A binder at this site must cover oily leucine and phenylalanine side chains while accommodating charged lysines and arginines. It also meets polar backbone groups, which need hydrogen-bond partners once water is displaced.

The target is a YbaK/aminoacyl-tRNA synthetase-associated domain-containing protein from Thomasclavelia: MEVIEKVLTRLDNLNIDYQLIKHKPVYTINEINQINEIDISFVLKNLFLTDDKKQHYYLVLLKNDQQLDLKKLRKVLKSRRLTFASEEDLNKYLGLKKGAVSPLGILNDHDKIVDVIIDKEIEKMIKIGIHPNINTATIYLSFTDLLKVIESNGNRHCFIELNDNGI

The starting design, a 66-residue minibinder, is the first template: NEEDYTEDEALDQLRANPGPLSLGQTVEDVKALSKEEVIEMLEWARKNYPPRVFELIRRRVEKILQ

The two are predicted to dock like this:
Amino acid sequence: MEVIEKVLTRLDNLNIDYQLIKHKPVYTINEINQINEIDISFVLKNLFLTDDKKQHYYLVLLKNDQQLDLKKLRKVLKSRRLTFASEEDLNKYLGLKKGAVSPLGILNDHDKIVDVIIDKEIEKMIKIGIHPNINTATIYLSFTDLLKVIESNGNRHCFIELNDNGI
Amino acid sequence: NEEDYTEDEALDQLRANPGPLSLGQTVEDVKALSKEEVIEMLEWARKNYPPRVFELIRRRVEKILQ
Repeated sequence: MEVIEKVLTRLDNLNIDYQLIKHKPVYTINEINQINEIDISFVLKNLFLTDDKKQHYYLVLLKNDQQLDLKKLRKVLKSRRLTFASEEDLNKYLGLKKGAVSPLGILNDHDKIVDVIIDKEIEKMIKIGIHPNINTATIYLSFTDLLKVIESNGNRHCFIELNDNGI
Repeated sequence: NEEDYTEDEALDQLRANPGPLSLGQTVEDVKALSKEEVIEMLEWARKNYPPRVFELIRRRVEKILQ
């Protein structure tokens, strides 16, 4: 039924405090920046990647102003060449449409095939902004609570360091 | 330390690091950008990537937008 209700119910069941902001559909950071209630400094960049044989899937979370060297990430993950997963794969594995990429998409990853890759700088943020699996809303929550969702859902996760060209 | 890229790899690198136009969270498709945004993205890429990598990005973007 309602994508947003499913997400919020799961957060409520985990006793997670969040702030919900509803807004017009957004697809880029420039569009999000036009929404007065949203401070883009808290909004994460979420990249859904796969390898060139589509054998492994990665959801990479970083601050929206962070740079990611995909060739260095490949070496850290010991993976094949990384590329963006298709919209078809986004729908299939995370139940998401483009424009709504979110770590909360793992709630639809019943087989736990998506590994969550987290930039360590996110731990320092006082709160994070992500979509509740639909691009007409944004929620704020703590990183600690996001990690609680990831761990309760059972997906593998690991931390990486991106600062000072450090992967 | 050779940084050889295909056109698709170069575009993926830009998608992950688009400068002033972040495409990472919400948009993985160049087609969602306005003409002005594409121009801005390409000018940023020209200044911030080696000429060979930029040319690969430009070619791939043009093929997508044709």

All structures and outcomes here are model predictions, plausible but never measured. Each candidate carries mutations in the binder and is compared with the template, the best design so far.

## Candidate 1

What do p.Arg15Ala and p.Ala16Lys do in helix 1? Predicted affinity decreases sharply. In the template, Arg15 lies against target Phe84, and Ala16 against target Leu70 and Phe84. The candidate has no reliable pose, but it plausibly strips cover from the ring while forcing a long, charged side chain into an oily space.

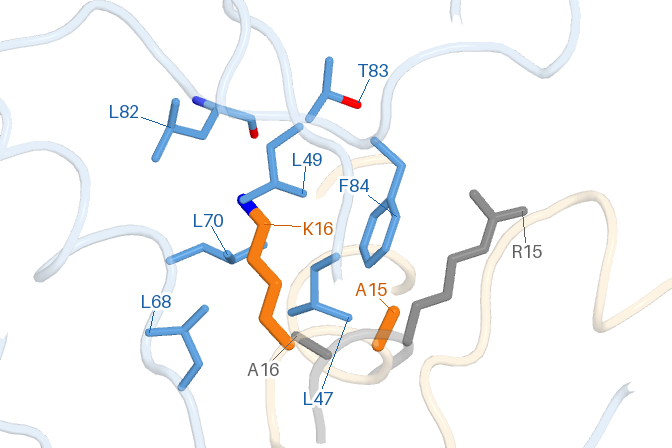
p.Arg15Ala and p.Ala16Lys near target Leu70 and Phe84, with old side chains gray, new ones orange and target residues blue. These views use one predicted model apiece and draw its polar contacts as dashes; the text goes by what most predictions agree on, which may be fewer bonds.

## Candidate 2

How do p.Tyr5His, in the opening loop, and p.Gln13Asn, in helix 1, fare? The pair underperforms in silico. Tyr5 rests on target Lys71, and Gln13 hydrogen-bonds to the backbone of target Leu68 and Leu70. The new placement is uncertain, though asparagine may be too short to reach those groups.

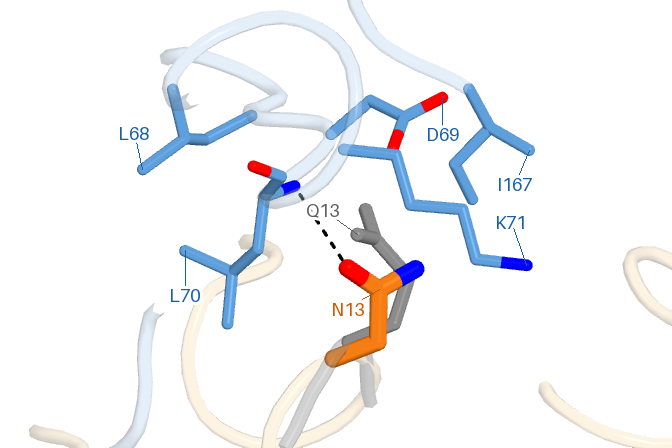
p.Gln13Asn beside target Leu68, Leu70 and Lys71.

## Candidate 3

What follows from p.Gln13Glu in helix 1 with p.Val61Ile and p.Glu62Phe in helix 3? They are predicted to weaken binding, and no dependable pose emerges. Neither helix 3 position steadily touches the target in the template. Glutamate matches glutamine's length but lacks its hydrogen-bond donor, which the target backbone may require.

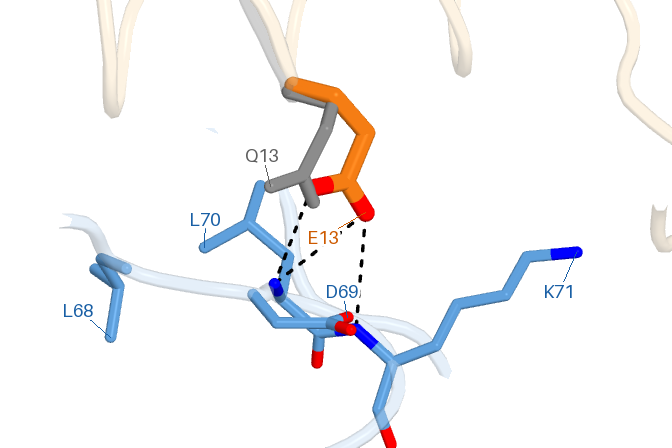
p.Gln13Glu beside target Leu68 and Leu70.

## Candidate 4

How does the binder take p.Arg15Ile in helix 1, plus p.Gln25Thr and p.Glu28Ala in the following loop? The set is predicted to be harmful. Gln25 only grazes target Asn46 and Val101, and Glu28 has no lasting partner. Losing Arg15's contact with target Phe84 is therefore a reasonable suspect, although the new pose is unresolved.

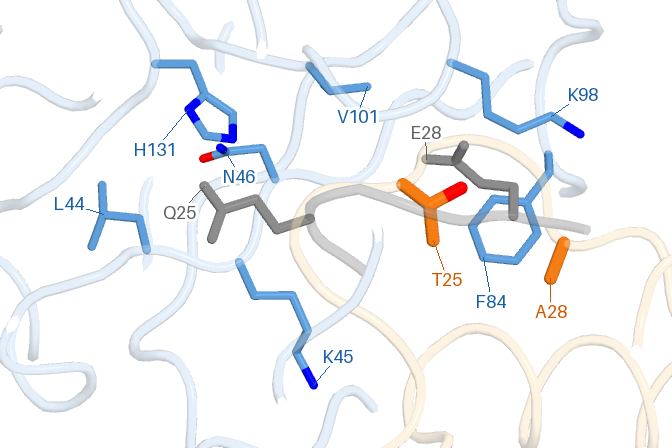
p.Gln25Thr and p.Glu28Ala with target Asn46, Lys98 and Val101.

## Candidate 5

What happens with the loop mutations p.Pro20Tyr and p.Gln25Phe? They are predicted to destabilize the complex greatly, and the model cannot place the binder with confidence. Pro20 brushes target Ile29 and Asn30, and Gln25's contacts are equally light. Two aromatic rings may crowd the site, or the loop may miss proline's rigidity.

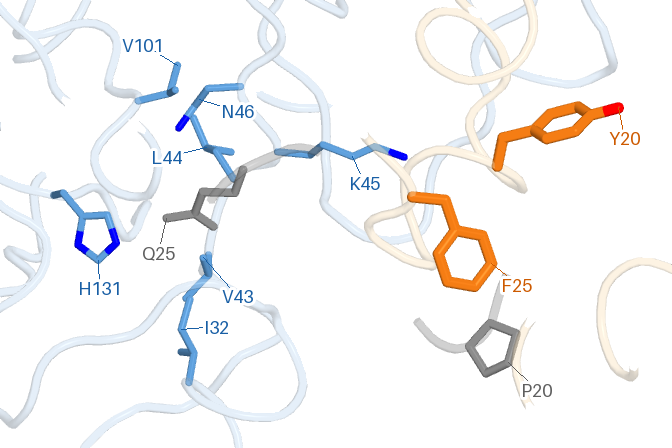
p.Pro20Tyr and p.Gln25Phe near target Ile32, Asn46 and Val101.

## Candidate 6

What about p.Arg15Tyr in helix 1 with p.Gln25Met in the loop? Predicted affinity decreases. Tyrosine could in principle take over arginine's packing on target Phe84, but no trustworthy pose supports this. Methionine also removes a polar group near target Asn46, so either mutation could be responsible.

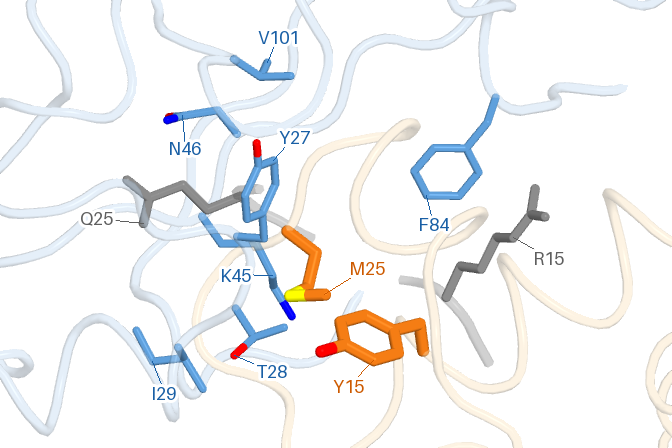
p.Arg15Tyr and p.Gln25Met with target Asn46, Phe84 and Val101.

## Candidate 7

How do p.Asp4Asn in the opening loop and p.Gln13Met and p.Ala16Val in helix 1 perform? They underperform badly in silico, leaving the pose in doubt. Asp4 bonds to target Lys71 through its backbone, which asparagine retains. More likely causes are methionine's inability to replace Gln13's hydrogen bonds and valine's branched bulk against target Leu70 and Phe84.

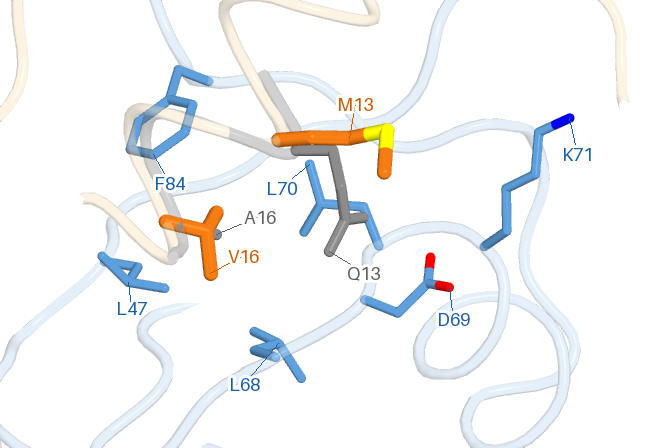
p.Gln13Met and p.Ala16Val among target Leu68, Leu70 and Phe84.

## Candidate 8

What is the effect of p.Glu9Arg and p.Ala16Ser in helix 1? They are predicted to weaken binding severely. Glu9 forms a salt bridge with target Arg81, so arginine would turn attraction into repulsion. Serine would bring a hydroxyl into Ala16's nonpolar surroundings. Both explanations are inferences, with no firm pose to check.

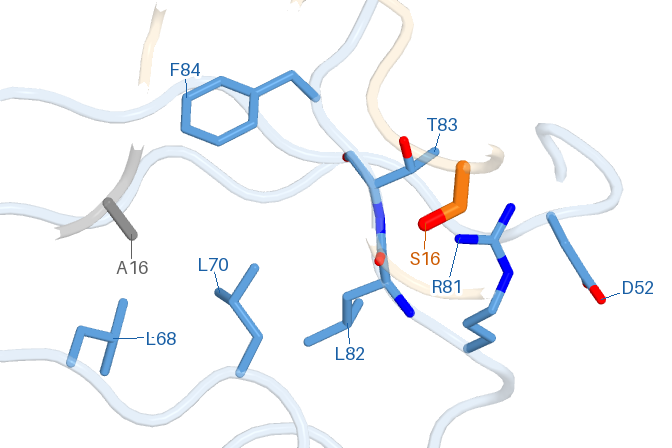
p.Ala16Ser near target Leu68, Leu70 and Phe84.

## Candidate 9

What does p.Leu23Gly do in the loop after helix 1? Predicted affinity increases greatly, and this candidate becomes the template. Leu23 has no stable target contact, and glycine merely skims target Ile29 and Asn64. However, the pose shifts, and binder Thr26 now settles against target Lys45, Leu47 and Phe84. Glycine probably allows a backbone shape that lets its neighbors reach the surface.

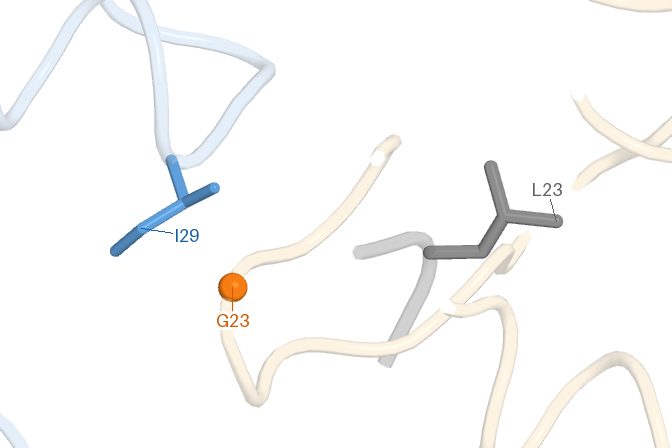
p.Leu23Gly near target Ile29.

## Candidate 10

How do p.Glu9Phe in helix 1 and the loop mutations p.Gly24Asn and p.Gln25Asn fare? Together they outperform the template in silico, and all three are carried forward.

Position 9 moves from target Arg81 to target Leu70 and Lys71. Where Gly24 made only glancing contact, Asn24 hydrogen-bonds to the backbone of target Asn46 and leans on target Val101. Position 25 gives up target Ile29 and a backbone bond with target Leu44, instead bonding to the backbone of target Phe48 and nestling against target Phe48, Phe84 and Val101.

The pose shifts again. Binder Pro20 and Ser22 gain hydrogen bonds to target Asn30 and Lys45, respectively, while binder Asp4, Asp12 and Ala16 each lose a contact. Short amides seem suited to this strand backbone, but no single mutation can claim the gain.

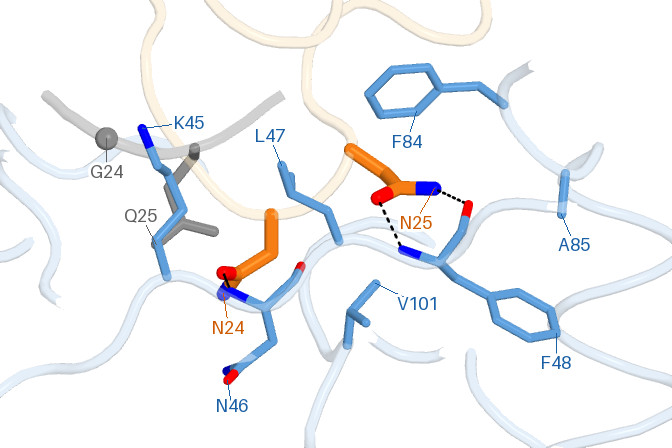
p.Gly24Asn and p.Gln25Asn with target Asn46, Phe48, Phe84 and Val101.

## Candidate 11

What comes of p.Glu40Lys in helix 2? It is predicted to be very harmful. Neither side chain steadily touches the target, yet the hydrogen bonds from binder Pro20 and Ser22 disappear. The charge reversal may disturb the loop indirectly; local contacts do not explain it.

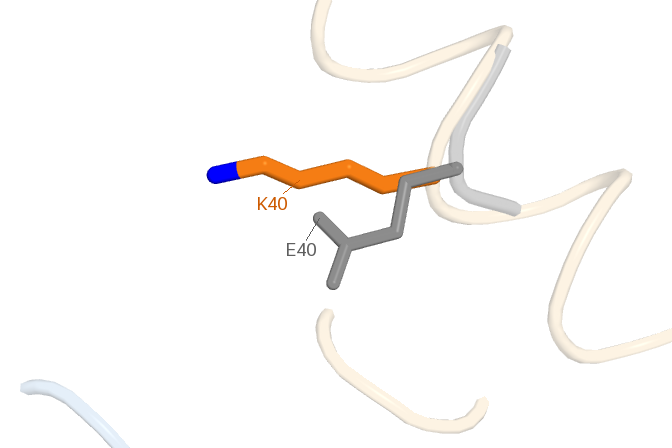
p.Glu40Lys, with no target residue close enough to draw.

## Candidate 12

How does helix 1 respond to p.Asp8Glu and p.Gln13Trp? The pair is predicted to destabilize the complex strongly, and its placement is unclear. Asp8 hardly reaches target Arg81, and glutamate keeps its charge. The likelier problem is tryptophan, whose large ring cannot readily copy Gln13's bonds to the target backbone.

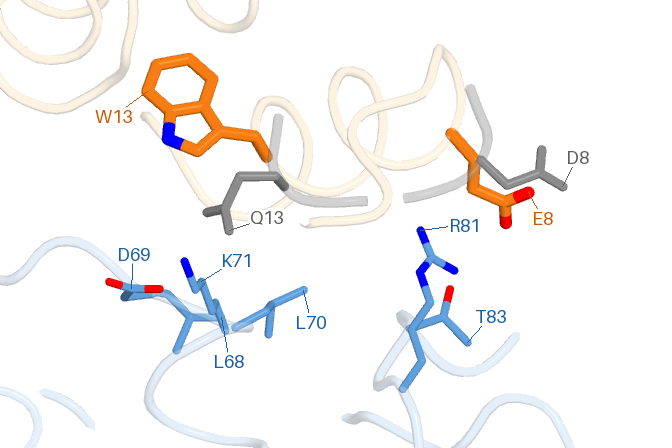
p.Asp8Glu and p.Gln13Trp with target Leu68, Leu70 and Arg81.

## Candidate 13

What do p.Asp12Glu in helix 1 and p.Val53Leu in helix 3 do? They are predicted to strengthen binding, and both join the template. Asp12 makes a salt bridge with target Arg81 and a hydrogen bond with target Thr83. Glu12 trades these for a bond to the backbone of target Phe84, still resting on Thr83, while binder Phe9 leaves target Leu70. Glutamate's extra reach may help, though Leu53, which has no steady target contact, could contribute through the binder's fold.

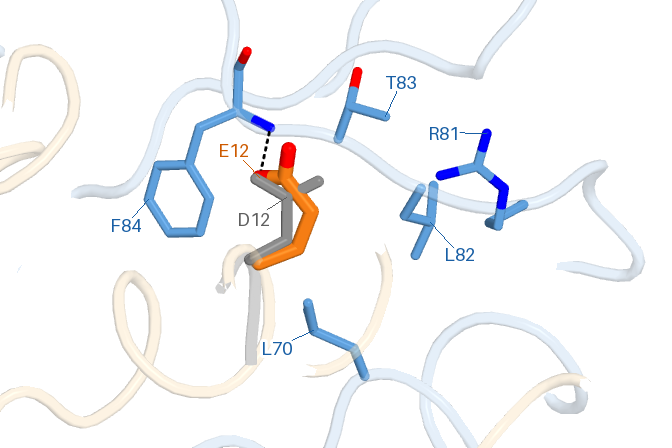
p.Asp12Glu beside target Arg81, Thr83 and Phe84.

## Candidate 14

What happens when helix 1 receives p.Asp8Gly and p.Ala16Gly? Predicted affinity decreases steeply, with no convincing pose. Asp8 contributes little contact, but Ala16 now fits against target Leu68, Leu70 and Phe84. Removing its methyl group probably leaves a gap, and two glycines may also loosen the helix.

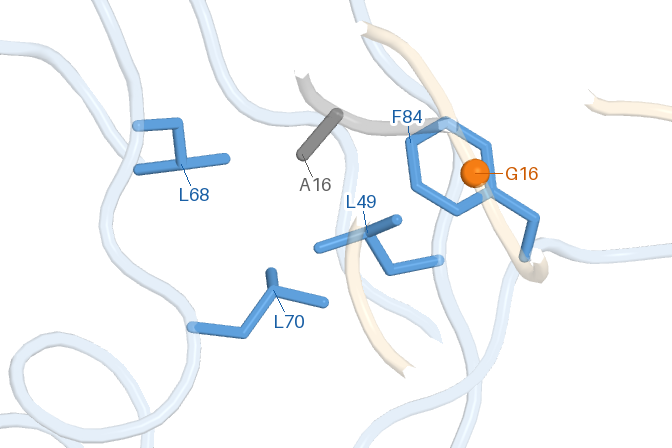
p.Ala16Gly among target Leu68, Leu70 and Phe84.

## Candidate 15

How does p.Arg15Ile in helix 1 fare alone? It underperforms heavily in silico. The pose is uncertain, but here the loss belongs to one mutation. Arginine's long chain and flat, charged tip can lie along an aromatic ring such as target Phe84, and short, branched isoleucine probably cannot substitute.

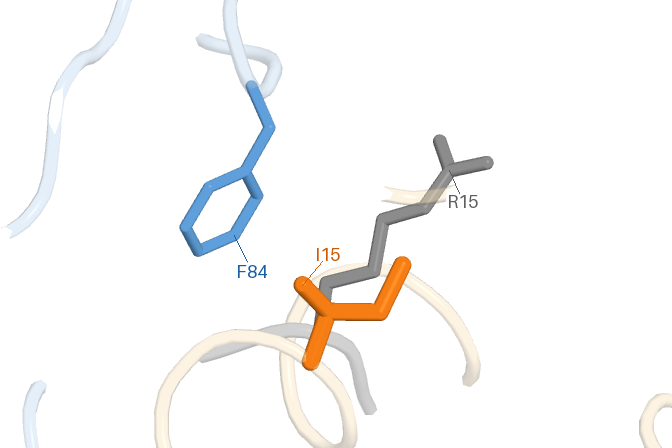
p.Arg15Ile beside target Phe84.

## Candidate 16

What follows from the loop mutations p.Glu3Gln and p.Asn24Leu? They are predicted to weaken binding greatly. Glu3 forms a salt bridge with target Arg74, and Asn24 hydrogen-bonds to the backbone of target Asn46 and Val101. The new geometry is unsettled, but glutamine lacks the charge and leucine the polar groups these interactions need.

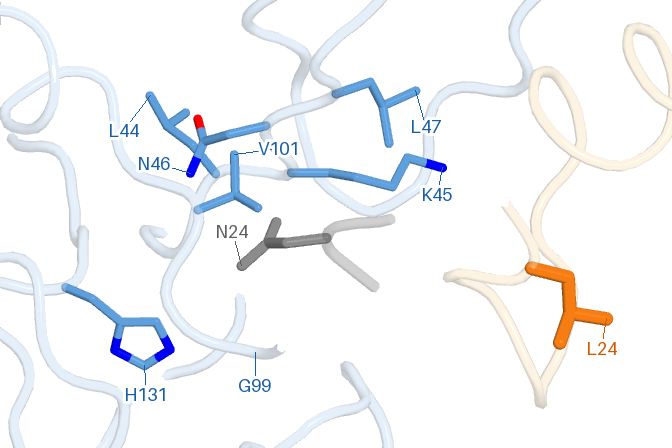
p.Asn24Leu near target Asn46 and Val101.

## Candidate 17

What about p.Gln13Tyr in helix 1 with p.Thr26Gln in the loop? The combination is predicted to be highly harmful and cannot be positioned reliably. Tyrosine probably disrupts Gln13's bonds to target Leu68 and Leu70, while a longer side chain may spoil Thr26's fit against target Thr28.

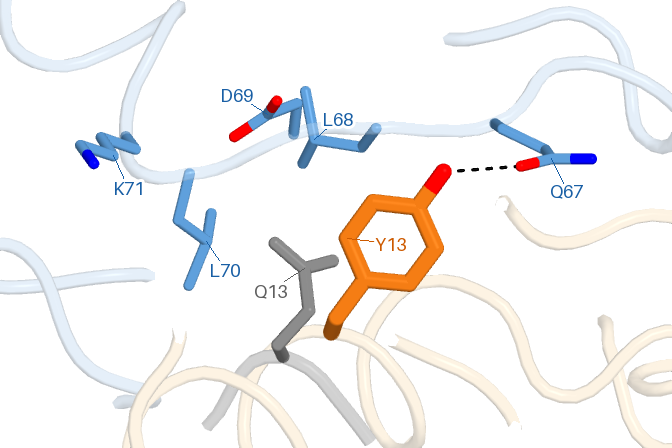
p.Gln13Tyr beside target Leu68 and Leu70.

## Candidate 18

How do p.Gln13Asp in helix 1 and the loop mutations p.Pro20Gln and p.Leu21Ala perform? Predicted affinity decreases drastically. The binder adopts a different pose, with Asp13 forming a salt bridge to target Lys45 in place of Gln13's backbone bonds. Position 20 loses its bond to target Asn30, and position 21 moves from target Thr28 to target Gly99. The new contacts apparently cannot repay the lost ones.

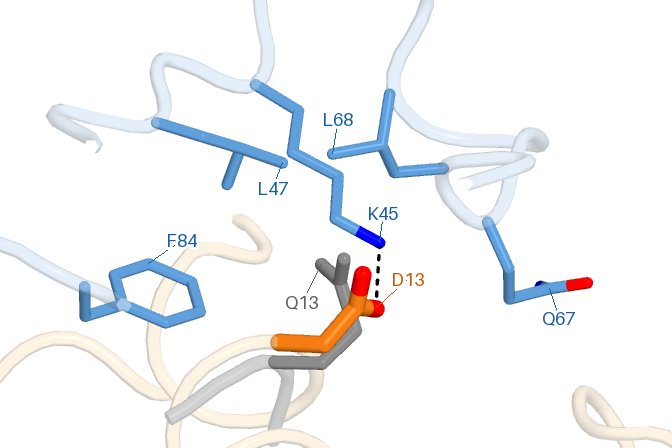
p.Gln13Asp with target Lys45, Gln67 and Leu68.

## Candidate 19

What does p.Leu21Met do in the loop? It is predicted to destabilize the complex substantially. Both side chains just brush target Thr28, but binder Asn24 loses its bond to the backbone of target Val101, and binder Glu28 approaches the like-charged target Glu87. A small loop rearrangement may account for both changes.

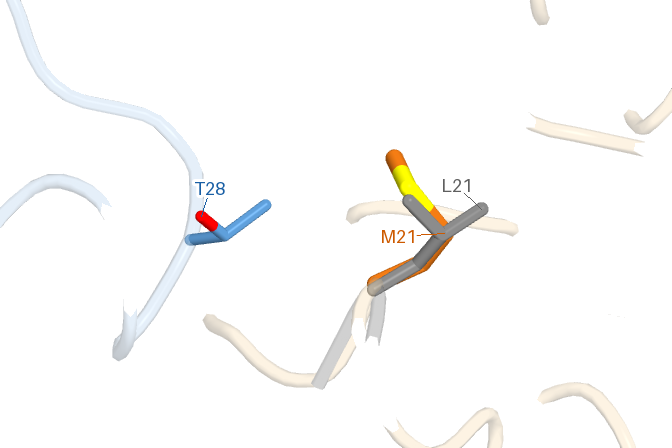
p.Leu21Met beside target Thr28.

## What the predictions favor

Candidate 13 is the best overall, far outperforming the start in silico with a confidently modelled interface. It carries p.Glu9Phe, p.Asp12Glu, p.Leu23Gly, p.Gly24Asn, p.Gln25Asn and p.Val53Leu.

Its sequence is: NEEDYTEDFALEQLRANPGPLSGNNTVEDVKALSKEEVIEMLEWARKNYPPRLFELIRRRVEKILQ

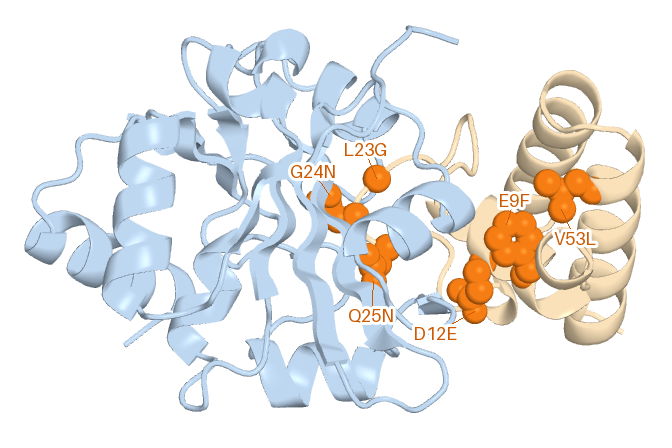
The final complex, with the target pale blue, the binder pale orange and side chains that differ from the start as orange spheres.

In and around helix 1, the predictions favor a small, nonpolar Ala16 against target Leu68, Leu70 and Phe84, with Arg15 covering Phe84. Glu12, Gln13 and Asn17 supply polar groups for the target backbone. Every candidate replacing Gln13 or Ala16 underperforms, although each also carries other mutations. Acidic Glu3 and Asp4 pair with target Arg74 and Lys71.

In the loop, the predictions favor flexible Gly23 and short amides at 24 and 25, which bond to the backbone of target Asn46, Val101 and Phe48. Binder Pro20 and Ser22 add bonds to target Asn30 and Lys45.

They disfavor bulk, charge or glycine at binder position 16, loss of the glutamine at 13, and isoleucine at 15. Methionine at 21 and lysine at 40 are also best avoided, since even residues with little or no target contact appear able to upset the loop's hydrogen bonds.